# Mutational analysis of a minibinder against dihydrofolate reductase

A helical tryptophan is the most distinctive residue of the site examined on dihydrofolate reductase from Candidatus Egerieicola. It belongs to a surface that combines small nonpolar side chains, polar groups and a stretch of strand, and that served as the target for a 77-residue minibinder.

Target sequence: MFTLSLIAAVAENGIIGNAGTMPWHLPADLAWFRQCTQGHTVIMGANTFRSIGKPLPNRDNRVVSSTLTPANTGCAVYPSLKAALTGCVGEVFVIGGAQLYQTALPYADKLYLTRIHRAYSGDTFFPSVDLSQWRQIVFNSLPGDPTLDFVIYDRIVKKEERF

Starting binder sequence: MRLSREIRRELERLGRKFKESNPDFSDAEVAEIVANLAAMVEIYVRTGNDSFVRFVKIIFRDAEGAERLRELARRER

Modelled complex:
Amino acid sequence: MFTLSLIAAVAENGIIGNAGTMPWHLPADLAWFRQCTQGHTVIMGANTFRSIGKPLPNRDNRVVSSTLTPANTGCAVYPSLKAALTGCVGEVFVIGGAQLYQTALPYADKLYLTRIHRAYSGDTFFPSVDLSQWRQIVFNSLPGDPTLDFVIYDRIVKKEERF
Amino acid sequence: MRLSREIRRELERLGRKFKESNPDFSDAEVAEIVANLAAMVEIYVRTGNDSFVRFVKIIFRDAEGAERLRELARRER
Repeated sequence: MFTLSLIAAVAENGIIGNAGTMPWHLPADLAWFRQCTQGHTVIMGANTFRSIGKPLPNRDNRVVSSTLTPANTGCAVYPSLKAALTGCVGEVFVIGGAQLYQTALPYADKLYLTRIHRAYSGDTFFPSVDLSQWRQIVFNSLPGDPTLDFVIYDRIVKKEERF
Repeated sequence: MRLSREIRRELERLGRKFKESNPDFSDAEVAEIVANLAAMVEIYVRTGNDSFVRFVKIIFRDAEGAERLRELARRER
């Protein structure tokens, strides 16, 4: 039994990435990400792994890829999200990228969204979310340049049956 | 608005604790996070919005520090 959560920082115009990297440097968001995911399982796609460059310390790192290997990554590699979820317990975080968020979203229990109050140029977007199906359970607005809103949503209606 | 010496001292303590637990963050990055927190405390003093308490508990992992800061900031209201 596990809780499936997505965690992302999303620009005002929906951007989550540009050319394989984040177009921002936001220490408070990095700290939030670390504190939310520390001690849990994190699942990521190959491009996200390449952007991070190494397994995240103190977390169970799982990479979804058809081409990467444990030797390449230093962590477990799976051919699909379903395979990567096998045997998970506790809270499991999908940390990107866009394709993996899209795949996971119908089955997610929680959304951890950092809303960045600035538009950024980029080529990668967070999937559309029908927020009428989600209840905001945490909201913290962090004043700054840009302002950041740290938001946690819980799914109101029982999600689709998992894989 | 100027935060009291006591509040500034607690903010500095929280920053040092954060740096000790997160040595890969630069001093400048820690200072930025602490400045964000200071701004949240100023909002609490002005409006009563205490969302900084949860921020300290999550980001700084310091429930006692969150409560100390709340008590100090409450005196400023």

All structures and effects came from computational prediction, and none was confirmed by experiment. Each variant was made from the working design, the best at that point, and compared with it. Residues belong to the binder unless assigned to the target.

## F to V at position 25 and M to Q at position 40

This pair was predicted to be severely damaging. In the starting design, loop residue F25 lay against target P27, L30, A31 and R34, while M40 in helix 2 met target L142 and P143. The variant could not be placed reliably, perhaps because valine was too small to cover the ring's patch.

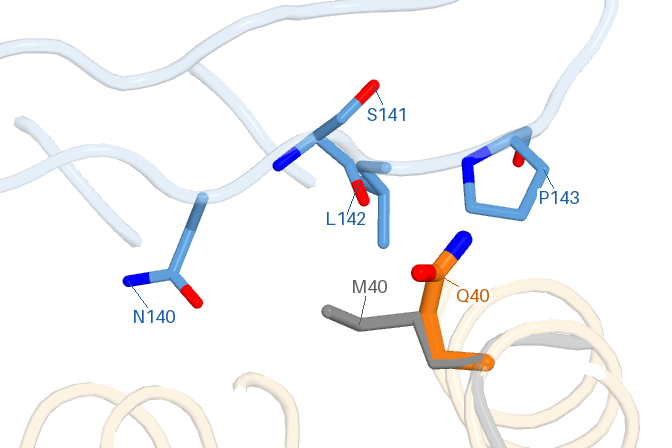
Q replacing M40, overlaid on the earlier pose near target L142 and P143, with the old side chain gray, the new orange and target residues blue. These views use one predicted model apiece and draw its polar contacts as dashes; the text counts only contacts that most of the models share.

## I to L at position 33 and R to H at position 54

The modelled interface deteriorated sharply. L33 in helix 2 retained isoleucine's contacts with target P27 and A28, and position 54 in helix 3 remained marginal. However, F25 lost target P27, suggesting that altered branching at position 33 may have disturbed neighbouring packing.

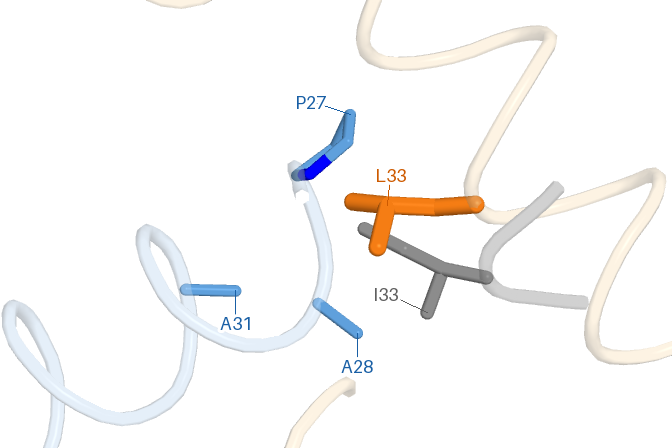
L replacing I33 beside target P27, A28 and A31.

## S to Q at position 51 and R to L at position 54

These mutations were predicted to be advantageous, and both entered the working design. S51 and R54 had only grazed the target strand. Q51 formed hydrogen bonds to the backbone of target F139 and S141, and its own backbone bonded to target N140, against which L54 now rested. Glutamine's longer reach plausibly helped, although neither mutation was tested alone.

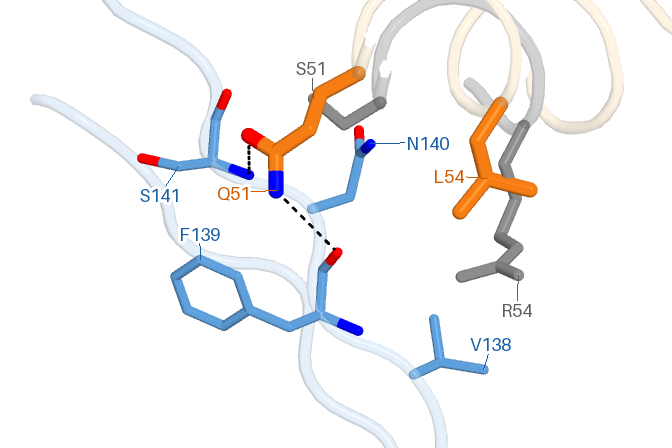
Q replacing S51 and L replacing R54 along target V138 to S141.

## N to T at position 36 and I to T at position 43

With two threonines in helix 2, the design was far less likely to bind, by the model. N36 had contacted target L142, and I43 target P143. No dependable arrangement emerged, and threonine's modest helix propensity is one possible cause.

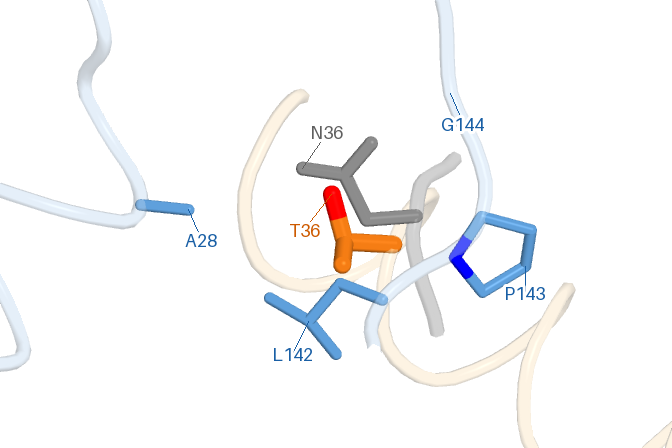
T replacing N36 near target A28, L142 and P143.

## D to I at position 24, I to E at 33, Q to R at 51 and L to W at 54

The predicted damage was severe, leaving the binder's placement uncertain. Isoleucine could not reproduce the salt bridge from D24 to target R34, and glutamate put a charge where I33 had met nonpolar target P27 and A28. Bulkier residues also replaced Q51 and L54 at the strand, so several causes were plausible.

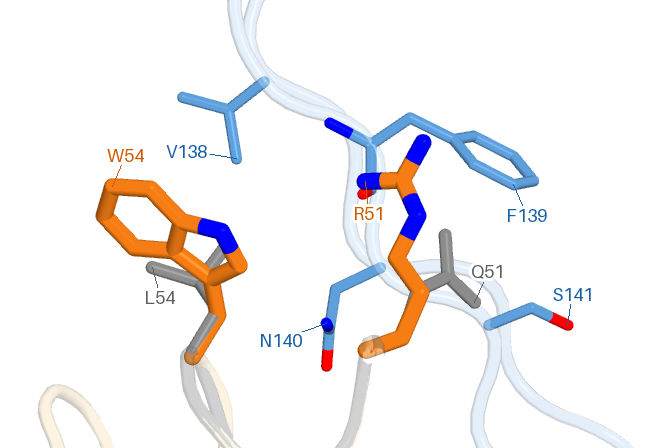
R replacing Q51 and W replacing L54, overlaid on the earlier pose along target V138 to S141.

## E to L at position 32 and F to Y at position 55

Binding became much less likely in the model, which yielded no trustworthy complex. E32 had leaned on target P27, and F55 on target L142 and F150. Tyrosine's hydroxyl may have suited that hydrophobic patch poorly, but its effect was not separated from that of L32.

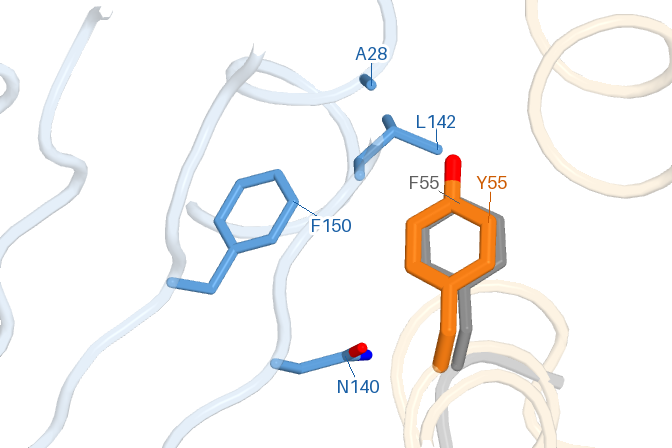
Y replacing F55 near target N140, L142 and F150.

## M to H at position 40 and Q to H at position 51

The two histidines were predicted to be highly damaging. M40 had covered target L142 and P143, while Q51 bonded to the strand backbone. Rigid imidazole rings may have been unable to follow these flexible side chains, though the new contacts could not be established.

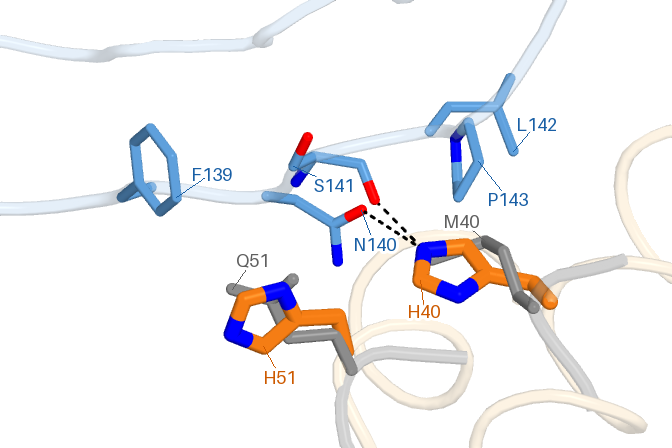
H replacing both M40 and Q51 beside target F139 to P143.

## N to E at position 22 and D to N at position 24

Moving the loop's negative charge made the modelled interface deteriorate. Where N22 had hydrogen-bonded to target R34, E22 formed a salt bridge and also bonded to target Q35. N24, however, kept no stable contact, and F25 lost target R34. The new bridge apparently did not compensate for losing that of D24.

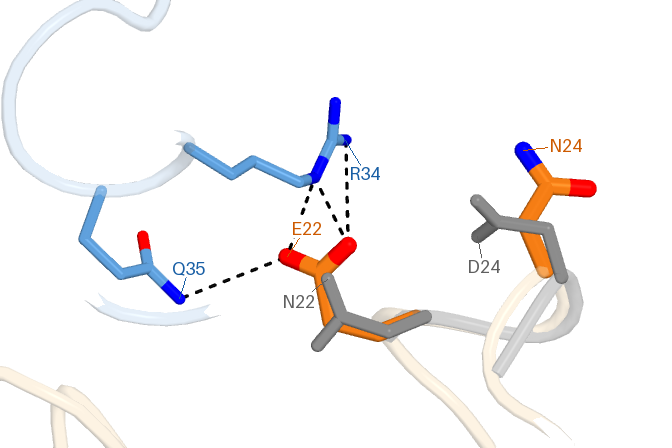
E replacing N22 and N replacing D24 beside target R34 and Q35.

## N to Q at position 22, N to G at 36, A to G at 39 and I to V at 59

The modelled interface improved, and all four mutations were carried forward. Q22 preserved the hydrogen bond to target R34, while V59 lost target A31 but retained target W32 and Q35. The glycines largely gave up packing around target L142 and P143, M40 and I43 withdrew from that proline, and the Q51 backbone lost its bond to target N140.

In exchange, L54 gained target V138 and F55 gained target N140. Smaller side chains on helix 2 may have let helix 3 settle differently against the strand, but no single mutation could be credited.

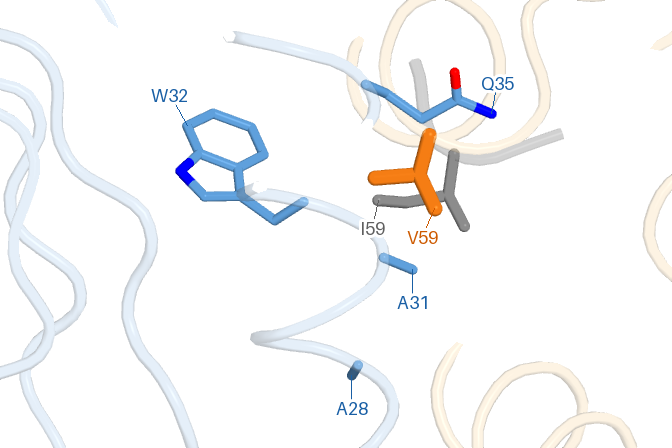
V replacing I59 among target A31, W32 and Q35.

## F to L at position 25, E to D at 32, L to I at 54 and F to I at 55

This variant was far less likely to bind, by the model, and its orientation was unresolved. It removed the aromatic rings facing both the target helix and target L142 and F150, while altering residues that met target P27 and V138. Smaller aliphatic groups probably covered these surfaces less well.

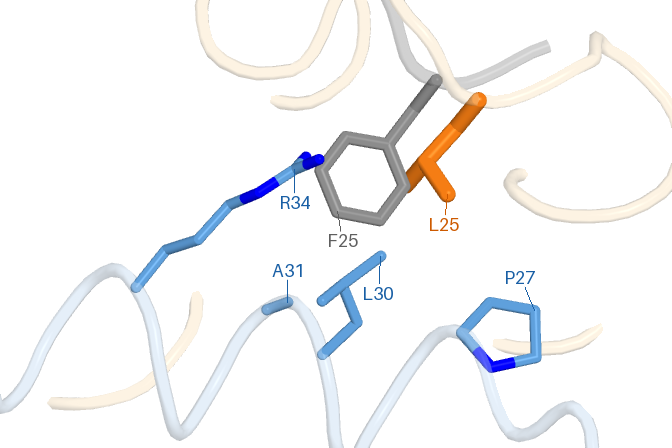
L replacing F25 near target P27, L30, A31 and R34.

## I to M at position 33 and I to Q at position 58

Exchanging these isoleucines was predicted to be damaging. M33 added target A31 to the existing contacts with target P27 and A28, and Q58 still met target W32, but Q51 lost its bond to target S141. A polar amide may have been a poorer partner than isoleucine for the indole ring.

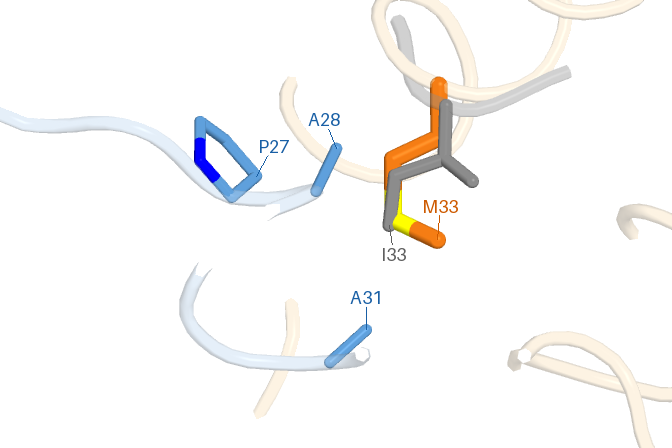
M replacing I33 beside target P27, A28 and A31.

## D to Q at position 24, F to E at 25, E to N at 29 and L to I at 37

The modelled interface deteriorated greatly, with no credible docking. The charge that paired with target R34 disappeared, and a carboxylate replaced the ring of F25 at a largely nonpolar patch, either of which could have been costly. E29 had also bonded to target H25, whereas L37 had only brushed target L142.

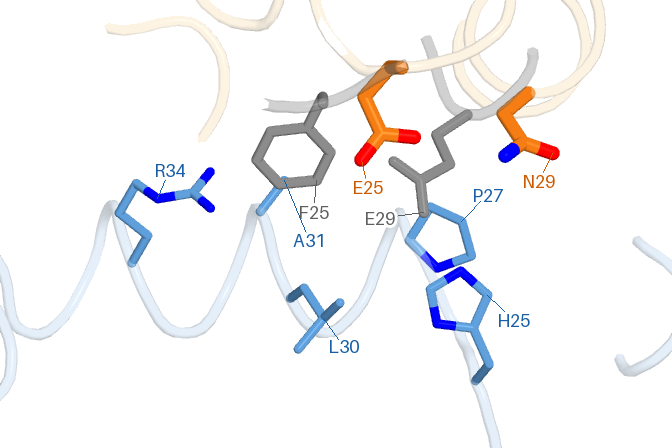
E replacing F25 and N replacing E29 near target H25, P27 and R34.

## Q to N at position 22, M to Q at 40, Q to N at 51 and R to S at 61

This set was predicted to be tolerated, with essentially no change, and was not adopted. N22 and S61 kept hydrogen bonds to target R34 and Q35 respectively, although other contacts with that glutamine were lost. N51 met target N140 but lacked the bonds of Q51 to the strand backbone. Q40 added bonds to target N140 and the backbone of target S141, possibly offsetting the loss.

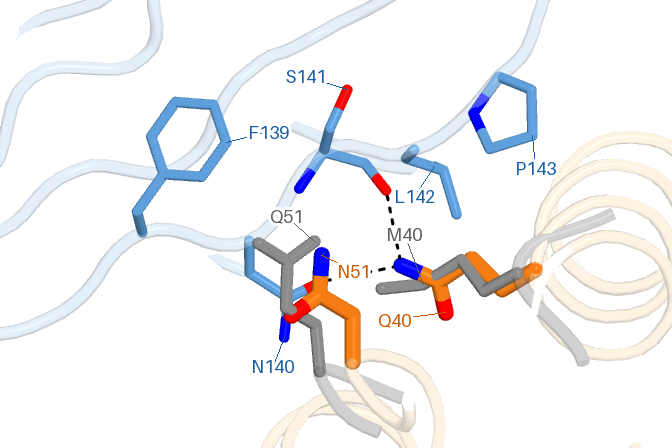
Q replacing M40 and N replacing Q51 along target F139 to P143.

## F to L at position 55 and R to E at position 61

A large deterioration of the modelled interface followed. L55 kept target F150 but lost target N140 and L142, and E61 touched target Q35 without arginine's hydrogen bonds. Q51 also lost its bond to target S141. Leucine's smaller surface and glutamate's lack of side-chain donors offered a likely explanation.

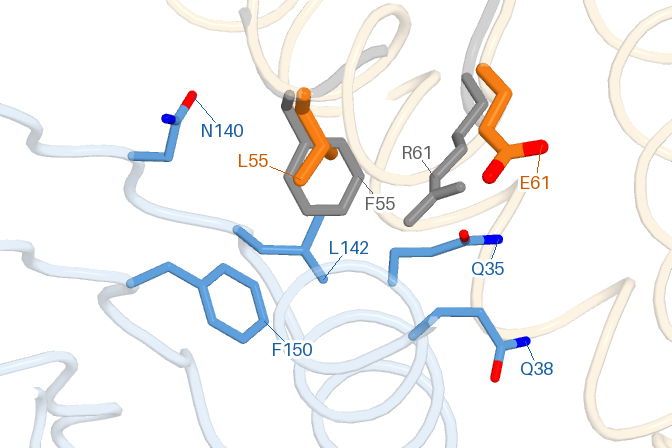
L replacing F55 and E replacing R61 near target Q35, L142 and F150.

## F to P at position 25 and E to P at position 29

Both prolines together were predicted to be severely damaging, and the complex was poorly defined. They removed the ring lying on the target helix and the side chain bonded to target H25. Proline may also have distorted the loop and helix 2.

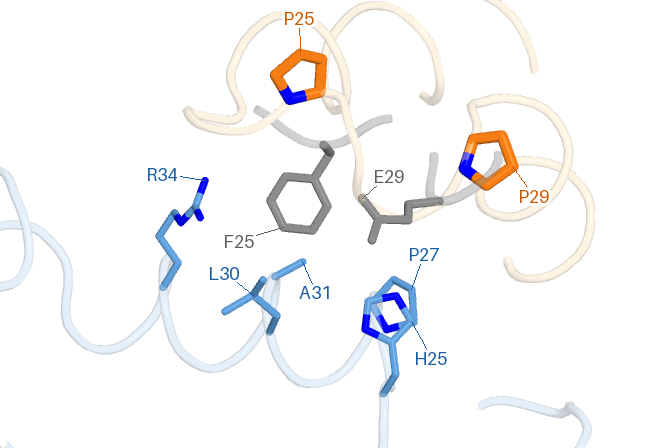
P replacing both F25 and E29, overlaid on the earlier pose near target H25, P27 and R34.

## D to K at position 24, F to Y at 25, I to A at 33 and I to L at 43

By the model, this combination was much less likely to bind, and it had no reliable geometry. K24 may have repelled target R34, the former partner of D24. Y25 added polarity and A33 removed bulk near target P27, while I43 had contributed little contact.

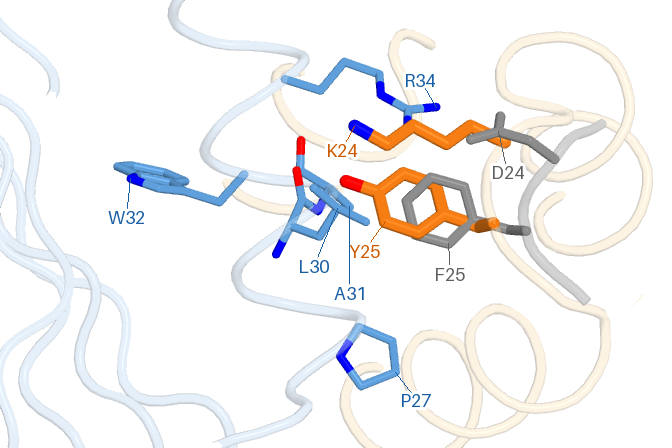
Y replacing F25 and K replacing D24, overlaid on the earlier pose near target P27, A31 and R34.

## G to A at position 36 and Q to N at position 51

These small changes were predicted to be strongly damaging. A36 made fuller contact with target L142, but N51 reached only the backbone of target F139, losing target S141, and F55 lost target N140. Because N51 had been tolerated in a set containing Q40, either the absence of that glutamine or the added methyl at position 36 may have mattered.

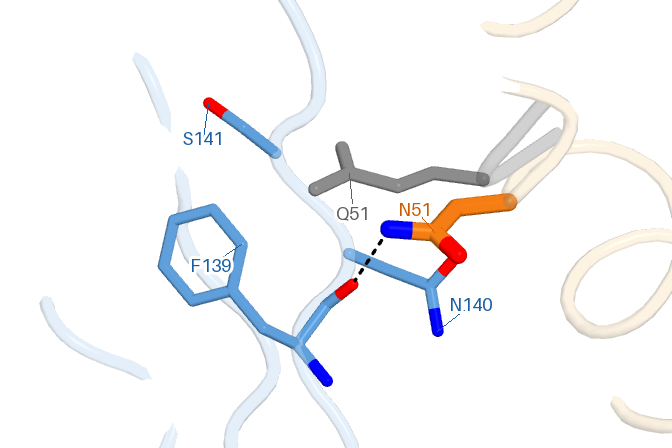
N replacing Q51 beside target F139, N140 and S141.

## D to E at position 24 and L to K at position 54

The variant was less likely to bind, by the model. E24 preserved the salt bridge to target R34, but F25 lost contact with that arginine. K54 only skimmed target V138, where leucine had packed, and Q51 lost its bond to target F139. Each longer side chain may have unsettled a neighbour.

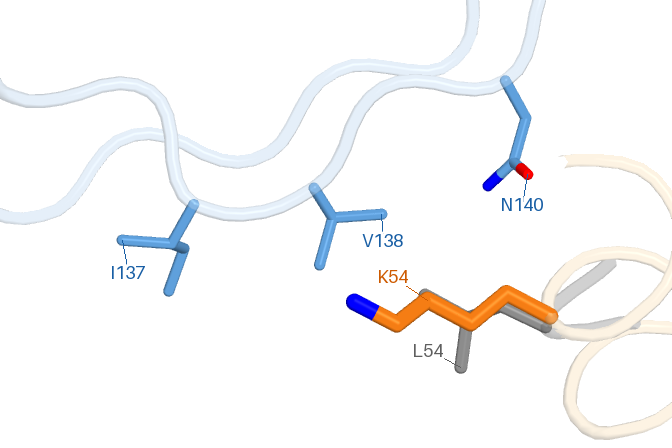
K replacing L54 near target I137, V138 and N140.

## The final design and the preferences of the site

The best design carried Q51 and L54 together with Q22, G36, G39 and V59, and its confidently modelled interface was greatly improved over the starting one.

Final binder sequence: MRLSREIRRELERLGRKFKESQPDFSDAEVAEIVAGLAGMVEIYVRTGNDQFVLFVKIVFRDAEGAERLRELARRER

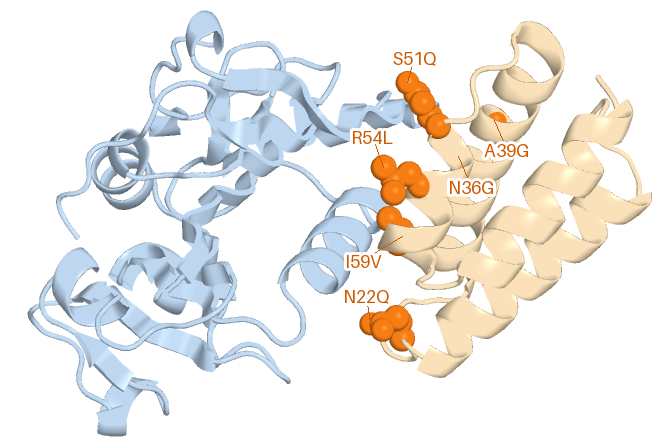
The final complex, with the target pale blue, the binder pale orange and side chains differing from the start as orange spheres.

The predictions favored hydrophobic packing bordered by polar contacts, although mutations were always combined and individual preferences remain inferences. On the target helix, they favored F25 across target P27, L30, A31 and R34, I33 beside target P27 and A28, and aliphatic residues at positions 58 and 59 against target W32. Around these, D24 and an amide at position 22 engaged target R34, E29 bonded to target H25, and a hydrogen-bond donor at position 61 suited target Q35.

At the strands, the predictions favored a glutamine reaching the target backbone from position 51, leucine at 54 and phenylalanine at 55, accompanied by glycines at 36 and 39. They argued against replacing either phenylalanine, reshaping I33, moving or reversing the charge of D24, placing polar residues against target W32, and introducing proline around the start of helix 2.